# Shaping a minibinder against phosphatidylserine decarboxylase

We began with an 87-residue, three-helix minibinder set against phosphatidylserine decarboxylase from Strigomonas culicis.

Target sequence: MWRSEARPVDAAAALVAPCDGVLLAVEDDVTSTSLVQVKGITYSIQSLLRVPPGAPVPPGCKRVALAIHLRVGDFHHVIAPTGFCCRGSVYVPGTLLPATWEGYHYLPGVLALNERLVVHGTVAAQRPTGARGSKTDRTPQEGAPFIGMALVGSTLSGNLKLCFDDRIRTNFLDPPDYAVHQTYSGDAFMRRGSRVGYFQWGSTVVVVADVPKEAQFVHHAAEVVKAGEPLLR

Starting design: GKEEDLRKIRDFKERQRISKRIKEILHDETKKELKKAIREGADPRKIKYLKVLVKIFKDEIEFIERILEAIKDVKEVKEAYRILNSF

Modelled complex:
């Protein structure tokens, strides 16, 4: 059983691993190319997350994407890879197509076809100050760094859950056939390393996040990672 | 009702069979790519990655087979949940 005290969480990395598994994909700066190439990549991210990333990548940042595959049969807990204010979640109905490296790179529709649970928001090192109903409750200003996470089912799709919203639970024998959106006003802050979600069987976690331009991936595809260890410094 | 339960279980089984078939194709193709990479002396990192993928596909195919066997004769959603949740 996963426990946060058994997996120390790096405090300084730009992103830590959100889960145990095998790193299937790393994309360093998905927005640095021409508009045509960016449109292809942006379309794939929007189809996967069902929300646009929002404003352009902030100055001084780059947008990265990564995918980690979790083994079947283990408890699959997903933690926040950086602190962020959660603005919404989306349950996306879908199929049980394999969510593999080849699908992610060549067929954006493949990852966007599978059942998944998405959380999204803005990167924040610490909880915004102030009481609910104050200026800290408002939507982040233009240029806030984006984060989106997809918990993608690959074999069974009905047993997904958010750890902070009990209204988002599914079952694998009668999954909803429509998307379910939730919006979180106020201070739905997820501290780095806090639990975000869970699914019962093997699956893939995809992270799309705005990070400092100088941040570097410290792992390559095929490497095993453990939740909480640095992925980008 | 009972007819709806049978439909839910049938649809679940079909989704698993489709997923299994796709994983079998990927498993076979990845095994071929691994054999070629070894024969040609490819970068050890590429060989390691292909070995990881072969194992992932094999383990997932076997898991689906166990699930399908466990519920092969189940006709009620409540019983299917009981069995599947034990995995």
């Amino acid at each position: 059983m996963w426990r946060s005290e058994a997996r120390p969480v790096d405090a300084a990395a730009a992103l830590v691993a959100p889960c145990d598994g095998v790193l299937l994909a790393v994309e360093d700066d998905v927005t640095s190319t021409s508009l045509v190439q960016v449109k292809g990549i942006t379309y794939s991210i929007q189809s996967l997350l069902r929300v646009p990333p929002g404003a352009p990548v902030p100055p001084g940042c780059k947008r990265v994407a990564l995918a980690i595959h979790l083994r079947v049969g283990d408890f699959h807990h997903v933690i926040a890879p950086t602190g962020f204010c959660c603005r919404g979640s989306v349950y996306v109905p879908g199929t049980l197509l394999p969510a593999t490296w080849e699908g992610y790179h060549y067929l954006p529709g493949v990852l966007a076809l599978n059942e998944r649970l998405v959380v999204h928001g803005t990167v924040a090192a610490q909880r915004p100050t102030g009481a609910r109903g104050s200026k800290t409750d408002r939507t982040p200003q233009e240029g806030a760094p984006f984060i989106g996470m997809a918990l993608v089912g690959s074999t069974l799709s009905g047993n997904l859950k958010l750890c902070f919203d009990d209204r988002i639970r599914t079952n694998f024998l009668d999954p909803p056939d429509y998307a379910v959106h939730q919006t979180y006003s106020g201070d739905a802050f997820m501290r780095r390393g806090s639990r975000v979600g869970y699914f019962q069987w093997g699956s893939t976690v995809v992270v799309v996040a705005d990070v400092p331009k100088e941040a570097q991936f410290v792992h390559h595809a095929a490497e095993v990672v453990k939740a909480g260890e640095p992925l980008l410094r | 009702g009972k007819e709806e339960d049978l439909r839910k279980i049938r649809d679940f089984k079909e989704r698993q069979r489709i997923s299994k078939r796709i994983k079998e194709i990927l498993h076979d193709e990845t095994k071929k790519e691994l054999k070629k990479a070894i024969r040609e002396g490819a970068d050890p990192r590429k060989i390691k990655y292909l070995k990881v993928l072969v194992k992932i596909f094999k383990d997932e195919i076997e898991f689906i087979e166990r699930i399908l066997e466990a519920i092969k004769d189940v006709k009620e959603v409540k019983e299917a949940y009981r069995i599947l949740n034990s995995f």

Every structure and binding outcome here came from computation, with nothing measured at the bench.

The binder's first helix ran from target Asp174, past Thr155, to Pro98. Its second stretched from target His220 across a strand surface to Trp201, and its third covered target Asn171, Phe172 and Leu173. Each round was compared with the reference, meaning the best design so far.

## 1. Gln16Phe/Tyr49Phe

All told, the Gln16Phe/Tyr49Phe variant was predicted to bind more weakly. Binder Phe16 touched target Thr155 and Leu156 but could not keep glutamine's hydrogen bond to the Thr155 backbone. In the second helix, Phe49 left target Leu24 and Ala221 for Trp101 as the pose shifted. Either replacement could have been responsible.

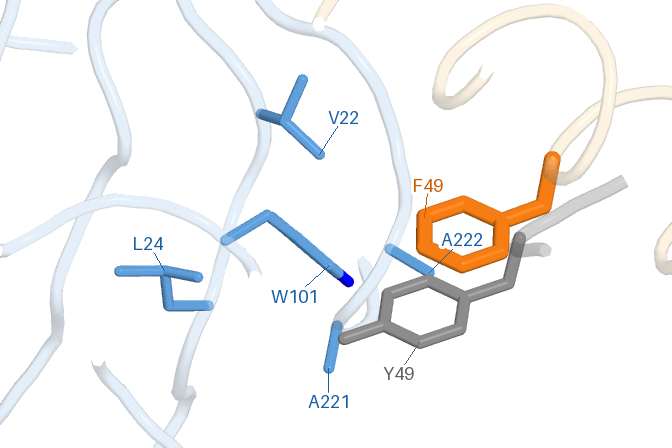
Tyr49Phe near target Leu24, Trp101 and Ala222, with the old side chain gray, the new one orange and target residues blue. Each close-up shows one of several predicted models, with close polar atoms joined by dashes; only those that persist from model to model count as bonds in the text.

## 2. Ile56Thr/Tyr81Val/Leu84Ala

Ile56Thr/Tyr81Val/Leu84Ala rendered the binder far less potent in the prediction, leaving no reliable pose. Binder Ile56 had rested on target His69, while Tyr81 and Leu84 covered target Phe172 and Leu173. Smaller side chains probably stripped away nonpolar cover, and valine could not reproduce tyrosine's hydrogen bond to target Asn171.

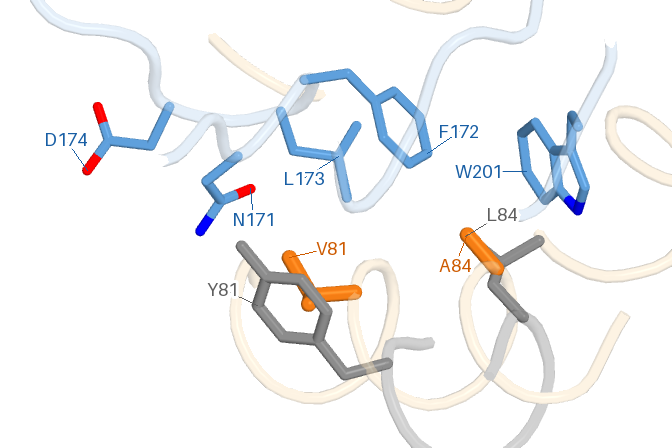
Leu84Ala and Tyr81Val beside target Asn171, Phe172, Leu173 and Trp201.

## 3. Lys8Leu/Tyr49Phe/Ile67Leu

For Lys8Leu/Tyr49Phe/Ile67Leu, predicted binding was much lower, and the binder's placement became uncertain. Leucine removed the charge that binder Lys8 had paired with target Asp174, and binder Ile67 changed shape where it had met target Trp201. Tyr49Phe had now appeared in two setbacks, though never alone.

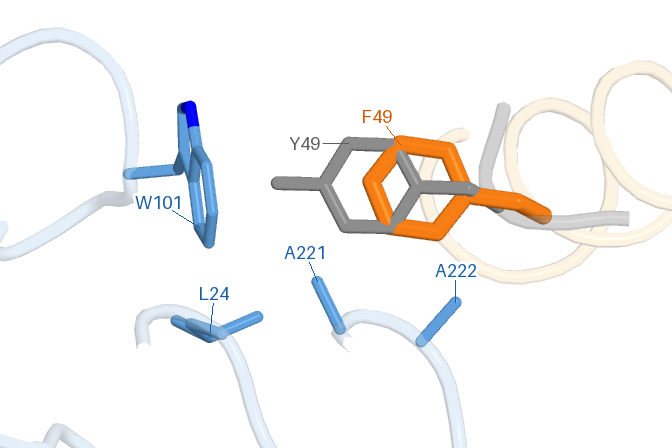
Tyr49Phe laid onto the earlier pose, near target Leu24, Ala221 and Ala222.

## 4. Ile22Val/Ile25Val/Glu29Arg

Introduced into the reference, Ile22Val/Ile25Val/Glu29Arg produced a large predicted gain in binding. Binder Ile22 had touched target Pro98, whereas Val22 sat against Trp101, Leu107 and Val110. Binder positions 25 and 29 had lacked steady partners; now Val25 reached target Leu107 and Arg29 grazed target Tyr106.

Further along, binder Arg15 gained a hydrogen bond to target Ser157, although binder Glu60 lost its bond to target His69. The smaller valines may have let the first helix settle against this hydrophobic patch, but no replacement could be credited separately. All three went into the new reference.

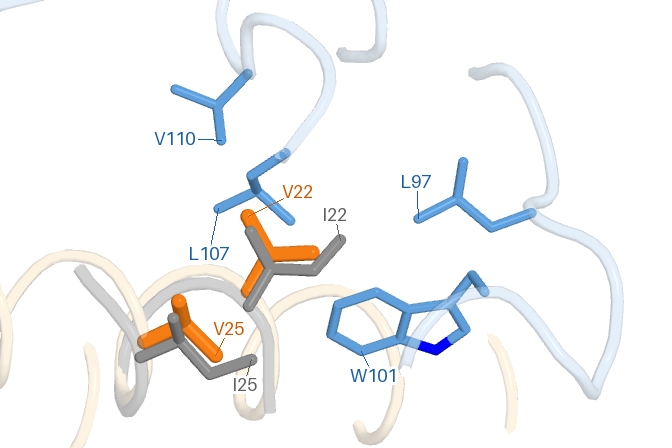
Ile22Val and Ile25Val near target Trp101, Leu107 and Val110, with the old binder laid onto the new pose.

## 5. Leu26Met/Arg45Ile/Phe87Arg

All told, the Leu26Met/Arg45Ile/Phe87Arg variant was expected to bind far more weakly, and no convincing complex emerged. Binder Leu26 had nestled against target Ile41, Leu107 and Val110, where flexible methionine may have fitted less well. Isoleucine could not keep binder Arg45's hydrogen bond to target His220, and the binder's terminal ring gave way to a charged side chain near target Gln200.

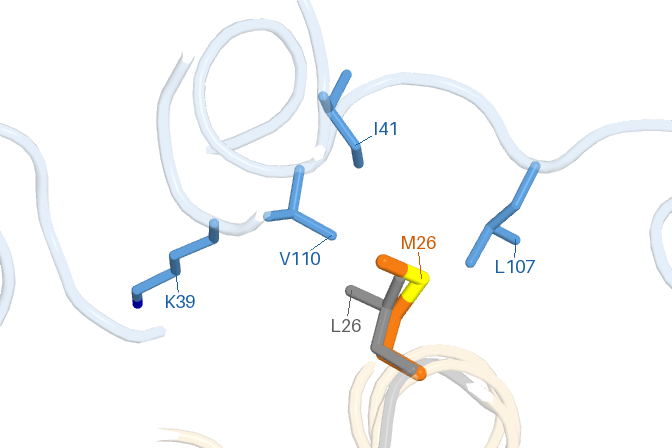
Leu26Met laid onto the earlier pose, near target Ile41, Leu107 and Val110.

## 6. Phe12Ile/Arg15Trp

Phe12Ile/Arg15Trp left the binder far less potent by prediction, with no dependable placement. Binder Phe12 had lain against target Phe172, Leu173 and Trp201, while Arg15 hydrogen-bonded to target Ser157 and the Phe172 backbone. Isoleucine offers less surface than a ring, and rigid tryptophan probably could not bridge both polar partners.

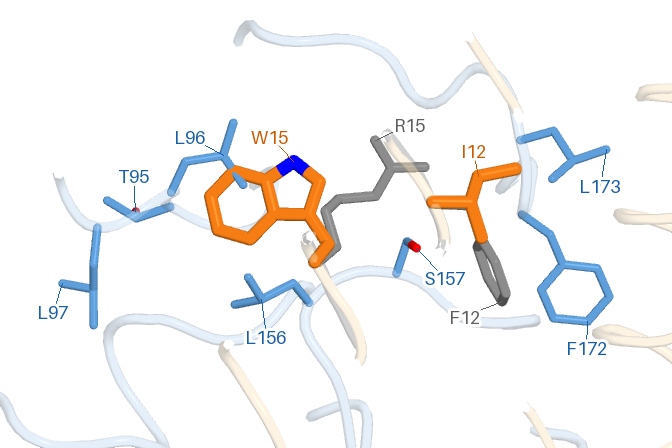
Arg15Trp and Phe12Ile laid onto the earlier pose, near target Ser157, Phe172 and Leu173.

## 7. Lys23Tyr/Val77Thr

For Lys23Tyr/Val77Thr, predicted binding was higher. Binder Tyr23 kept lysine's hydrogen bond to the backbone of target Ser154 and added packing against Ser154 and Val110. In the third helix, Thr77 touched target Leu173 just as valine had. Tyrosine's pairing of ring and hydroxyl seemed the likelier explanation, though it was not tested alone. Both replacements were carried into the reference.

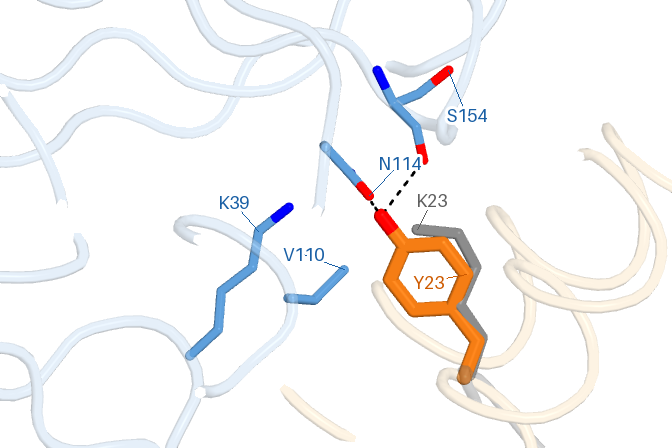
Lys23Tyr beside target Val110 and Ser154.

## 8. Lys8Leu/Phe87Tyr

Introduced into this reference, Lys8Leu/Phe87Tyr produced a steep loss in predicted binding, and the pose could not be trusted. Binder Lys8 gave up the charge behind its salt bridge to target Asp174. Binder Phe87, which had leaned on target Trp201, acquired a polar hydroxyl. This round could not separate the two effects.

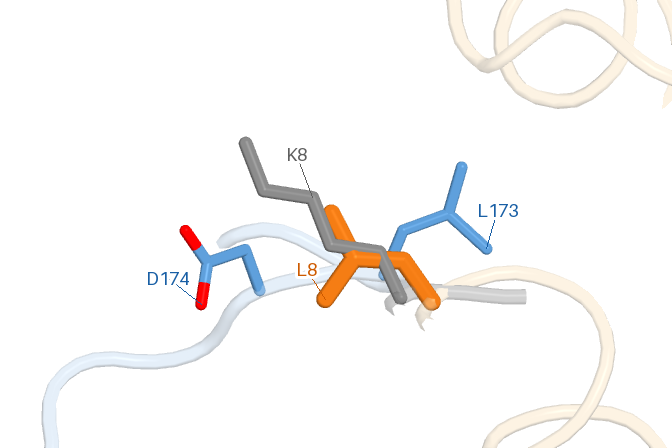
Lys8Leu beside target Leu173 and Asp174.

## 9. Lys8Leu/Glu14Asp/Phe87Tyr

All told, the Lys8Leu/Glu14Asp/Phe87Tyr variant was also predicted to bind far more weakly. Binder Leu8 still touched target Asp174, without the salt bridge or the Leu173 contact. Binder Tyr87 kept phenylalanine's contacts, and position 14 had no steady partner before or after. However, the pose shifted, taking binder Phe12 off target Ser157 and Trp201, and binder Arg15 off target Leu156.

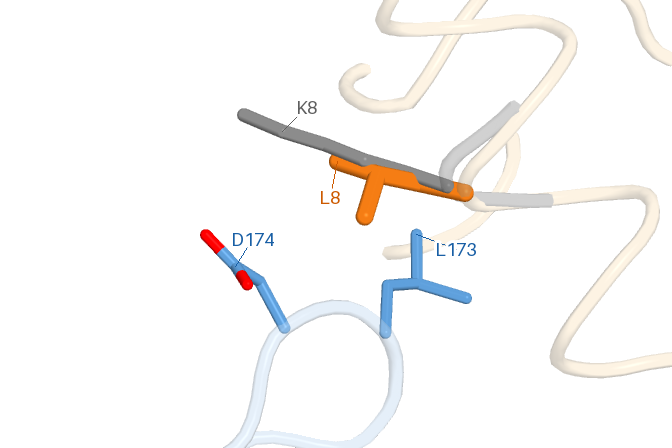
Lys8Leu with target Leu173 and Asp174.

## 10. Arg15Glu/Ser19Arg

Arg15Glu/Ser19Arg made the binder much less potent in the model, with no credible pose. Glutamate reversed the charge of binder Arg15 and could not donate its hydrogen bonds. Binder Ser19 had sat against target Thr155 and bonded to the Leu156 backbone, so arginine was probably too bulky there.

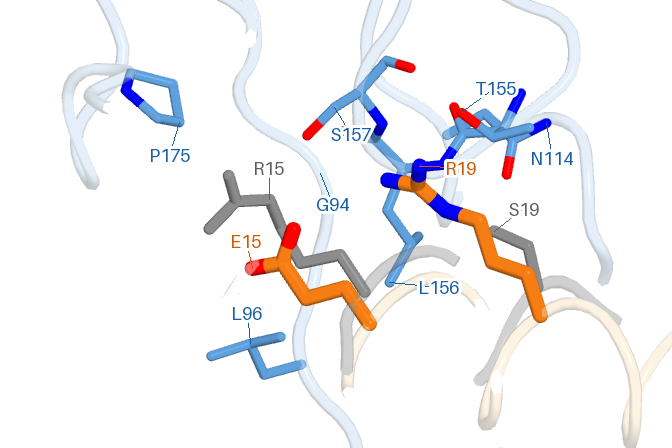
Arg15Glu and Ser19Arg laid onto the earlier pose, near target Thr155, Leu156 and Ser157.

## 11. Lys8Phe/Val52Ser/Phe87Met

For Lys8Phe/Val52Ser/Phe87Met, computed binding was far lower, and the complex was left unresolved. Binder position 8 again lost its charge, while Val52 had only brushed target Val22, Leu24 and Ala222. Methionine removed the binder's ring beside target Trp201, another plausible cost.

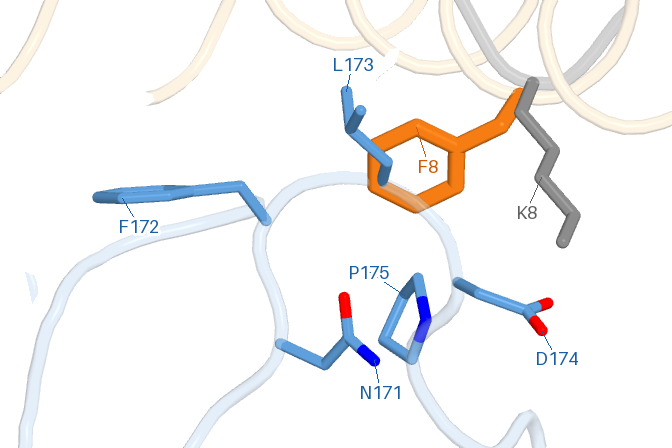
Lys8Phe laid onto the earlier pose, near target Leu173 and Asp174.

## 12. Lys8Leu/Lys55Glu

Introduced into the reference, Lys8Leu/Lys55Glu produced essentially no net change in predicted binding, and was not retained. Binder Leu8 lost the salt bridge but kept lysine's packing on target Leu173 and Asp174. Neither residue at binder position 55 held a steady target contact.

The salt bridge therefore looked dispensable, unless Glu55 compensated indirectly. That moved suspicion for rounds 8 and 9 toward Phe87Tyr, although its preserved contacts in round 9 offered no explanation.

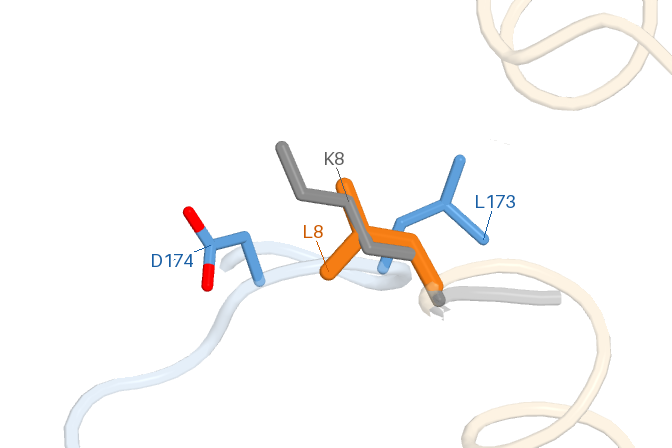
Lys8Leu next to target Leu173 and Asp174.

## 13. Lys48Arg/Phe57His/Ala80Glu

All told, the Lys48Arg/Phe57His/Ala80Glu variant was predicted to bind much more weakly, without a well-defined pose. Binder Lys48 had touched target Ala222, and its replacement kept the charge. Histidine made the binder's ring against target Lys39 more polar, while glutamate put bulk and charge where binder Ala80 had met target Leu173. Those last two changes seemed the harder to accommodate.

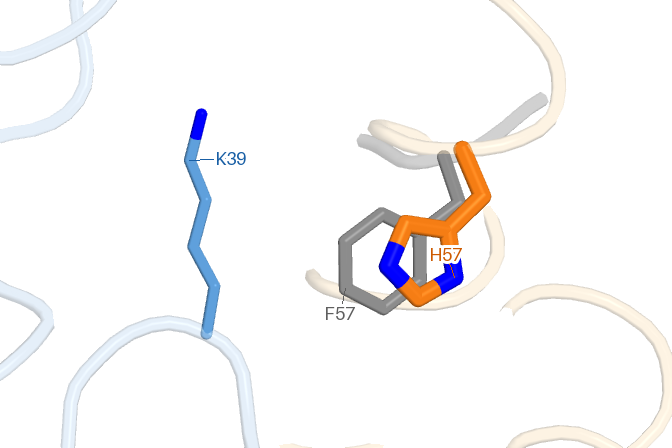
Phe57His laid onto the earlier pose, beside target Lys39.

## 14. Arg45Gln/Asp59Ala

Arg45Gln/Asp59Ala rendered the binder far less potent by prediction, and its position was again uncertain. Binder Arg45 had hydrogen-bonded to target His220, which the shorter glutamine may not have reached. Binder Asp59 had only skimmed target Val72, so these sparse contacts did not fully explain so large a loss.

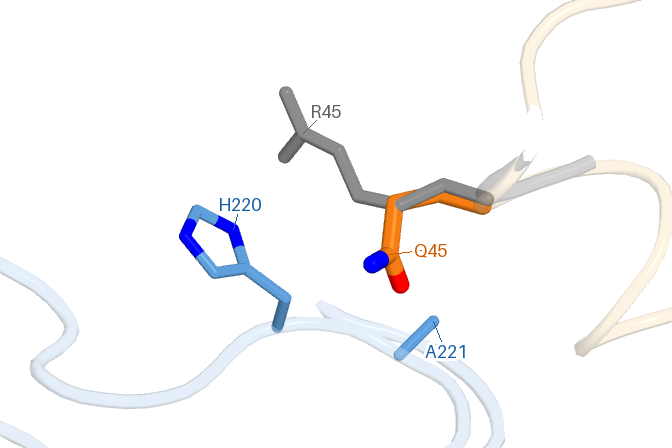
Arg45Gln laid onto the earlier pose, near target His220 and Ala221.

## 15. Ser19Glu/Arg45Tyr/Val52Glu

For Ser19Glu/Arg45Tyr/Val52Glu, predicted binding was far lower, with no trustworthy pose. Glutamate probably crowded binder Ser19's site against target Thr155 and Leu156. The binder also lost its arginine at target His220 and gained a charge near the nonpolar target residues Val22 and Leu24.

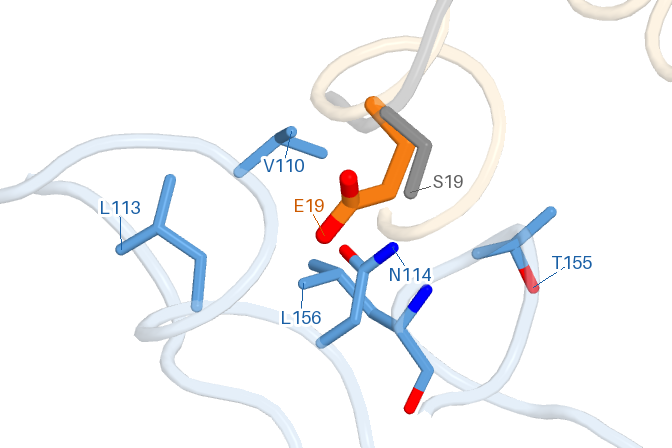
Ser19Glu laid onto the earlier pose, near target Thr155 and Leu156.

## What this target wants

The best design came from round 7 and carried Ile22Val/Ile25Val/Glu29Arg plus Lys23Tyr/Val77Thr. It was predicted to bind far better than the start, with a confidently modelled interface.

Final design: GKEEDLRKIRDFKERQRISKRVYEVLHDRTKKELKKAIREGADPRKIKYLKVLVKIFKDEIEFIERILEAIKDVKETKEAYRILNSF

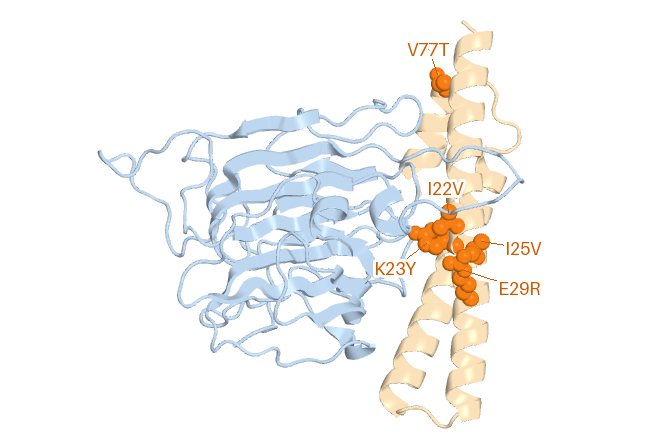
The final complex, with the target pale blue, the binder pale orange and side chains that differ from the start as orange spheres.

The predictions favored nonpolar cover on two target patches. Around Val110, that meant compact valine at binder position 22, leucine at 26 and a tyrosine at 23 that also bonded to the target backbone. Over target Phe172, Leu173 and Trp201, it meant large side chains: binder Phe12, Phe63, Tyr81, Leu84 and Phe87.

They also favored keeping the binder's hydrogen-bonding residues: Arg15 and small Ser19 at the target's Thr155–Ser157 loop, Arg45 at target His220, and Tyr49 at the backbone of target Leu24. Binder position 8 appeared able to take lysine or leucine.

Because replacements always came in groups, the warnings remain inferences. The predictions argued against shrinking binder positions 81 and 84, putting bulk or charge at 19 or 80, and replacing either anchoring arginine or the terminal phenylalanine.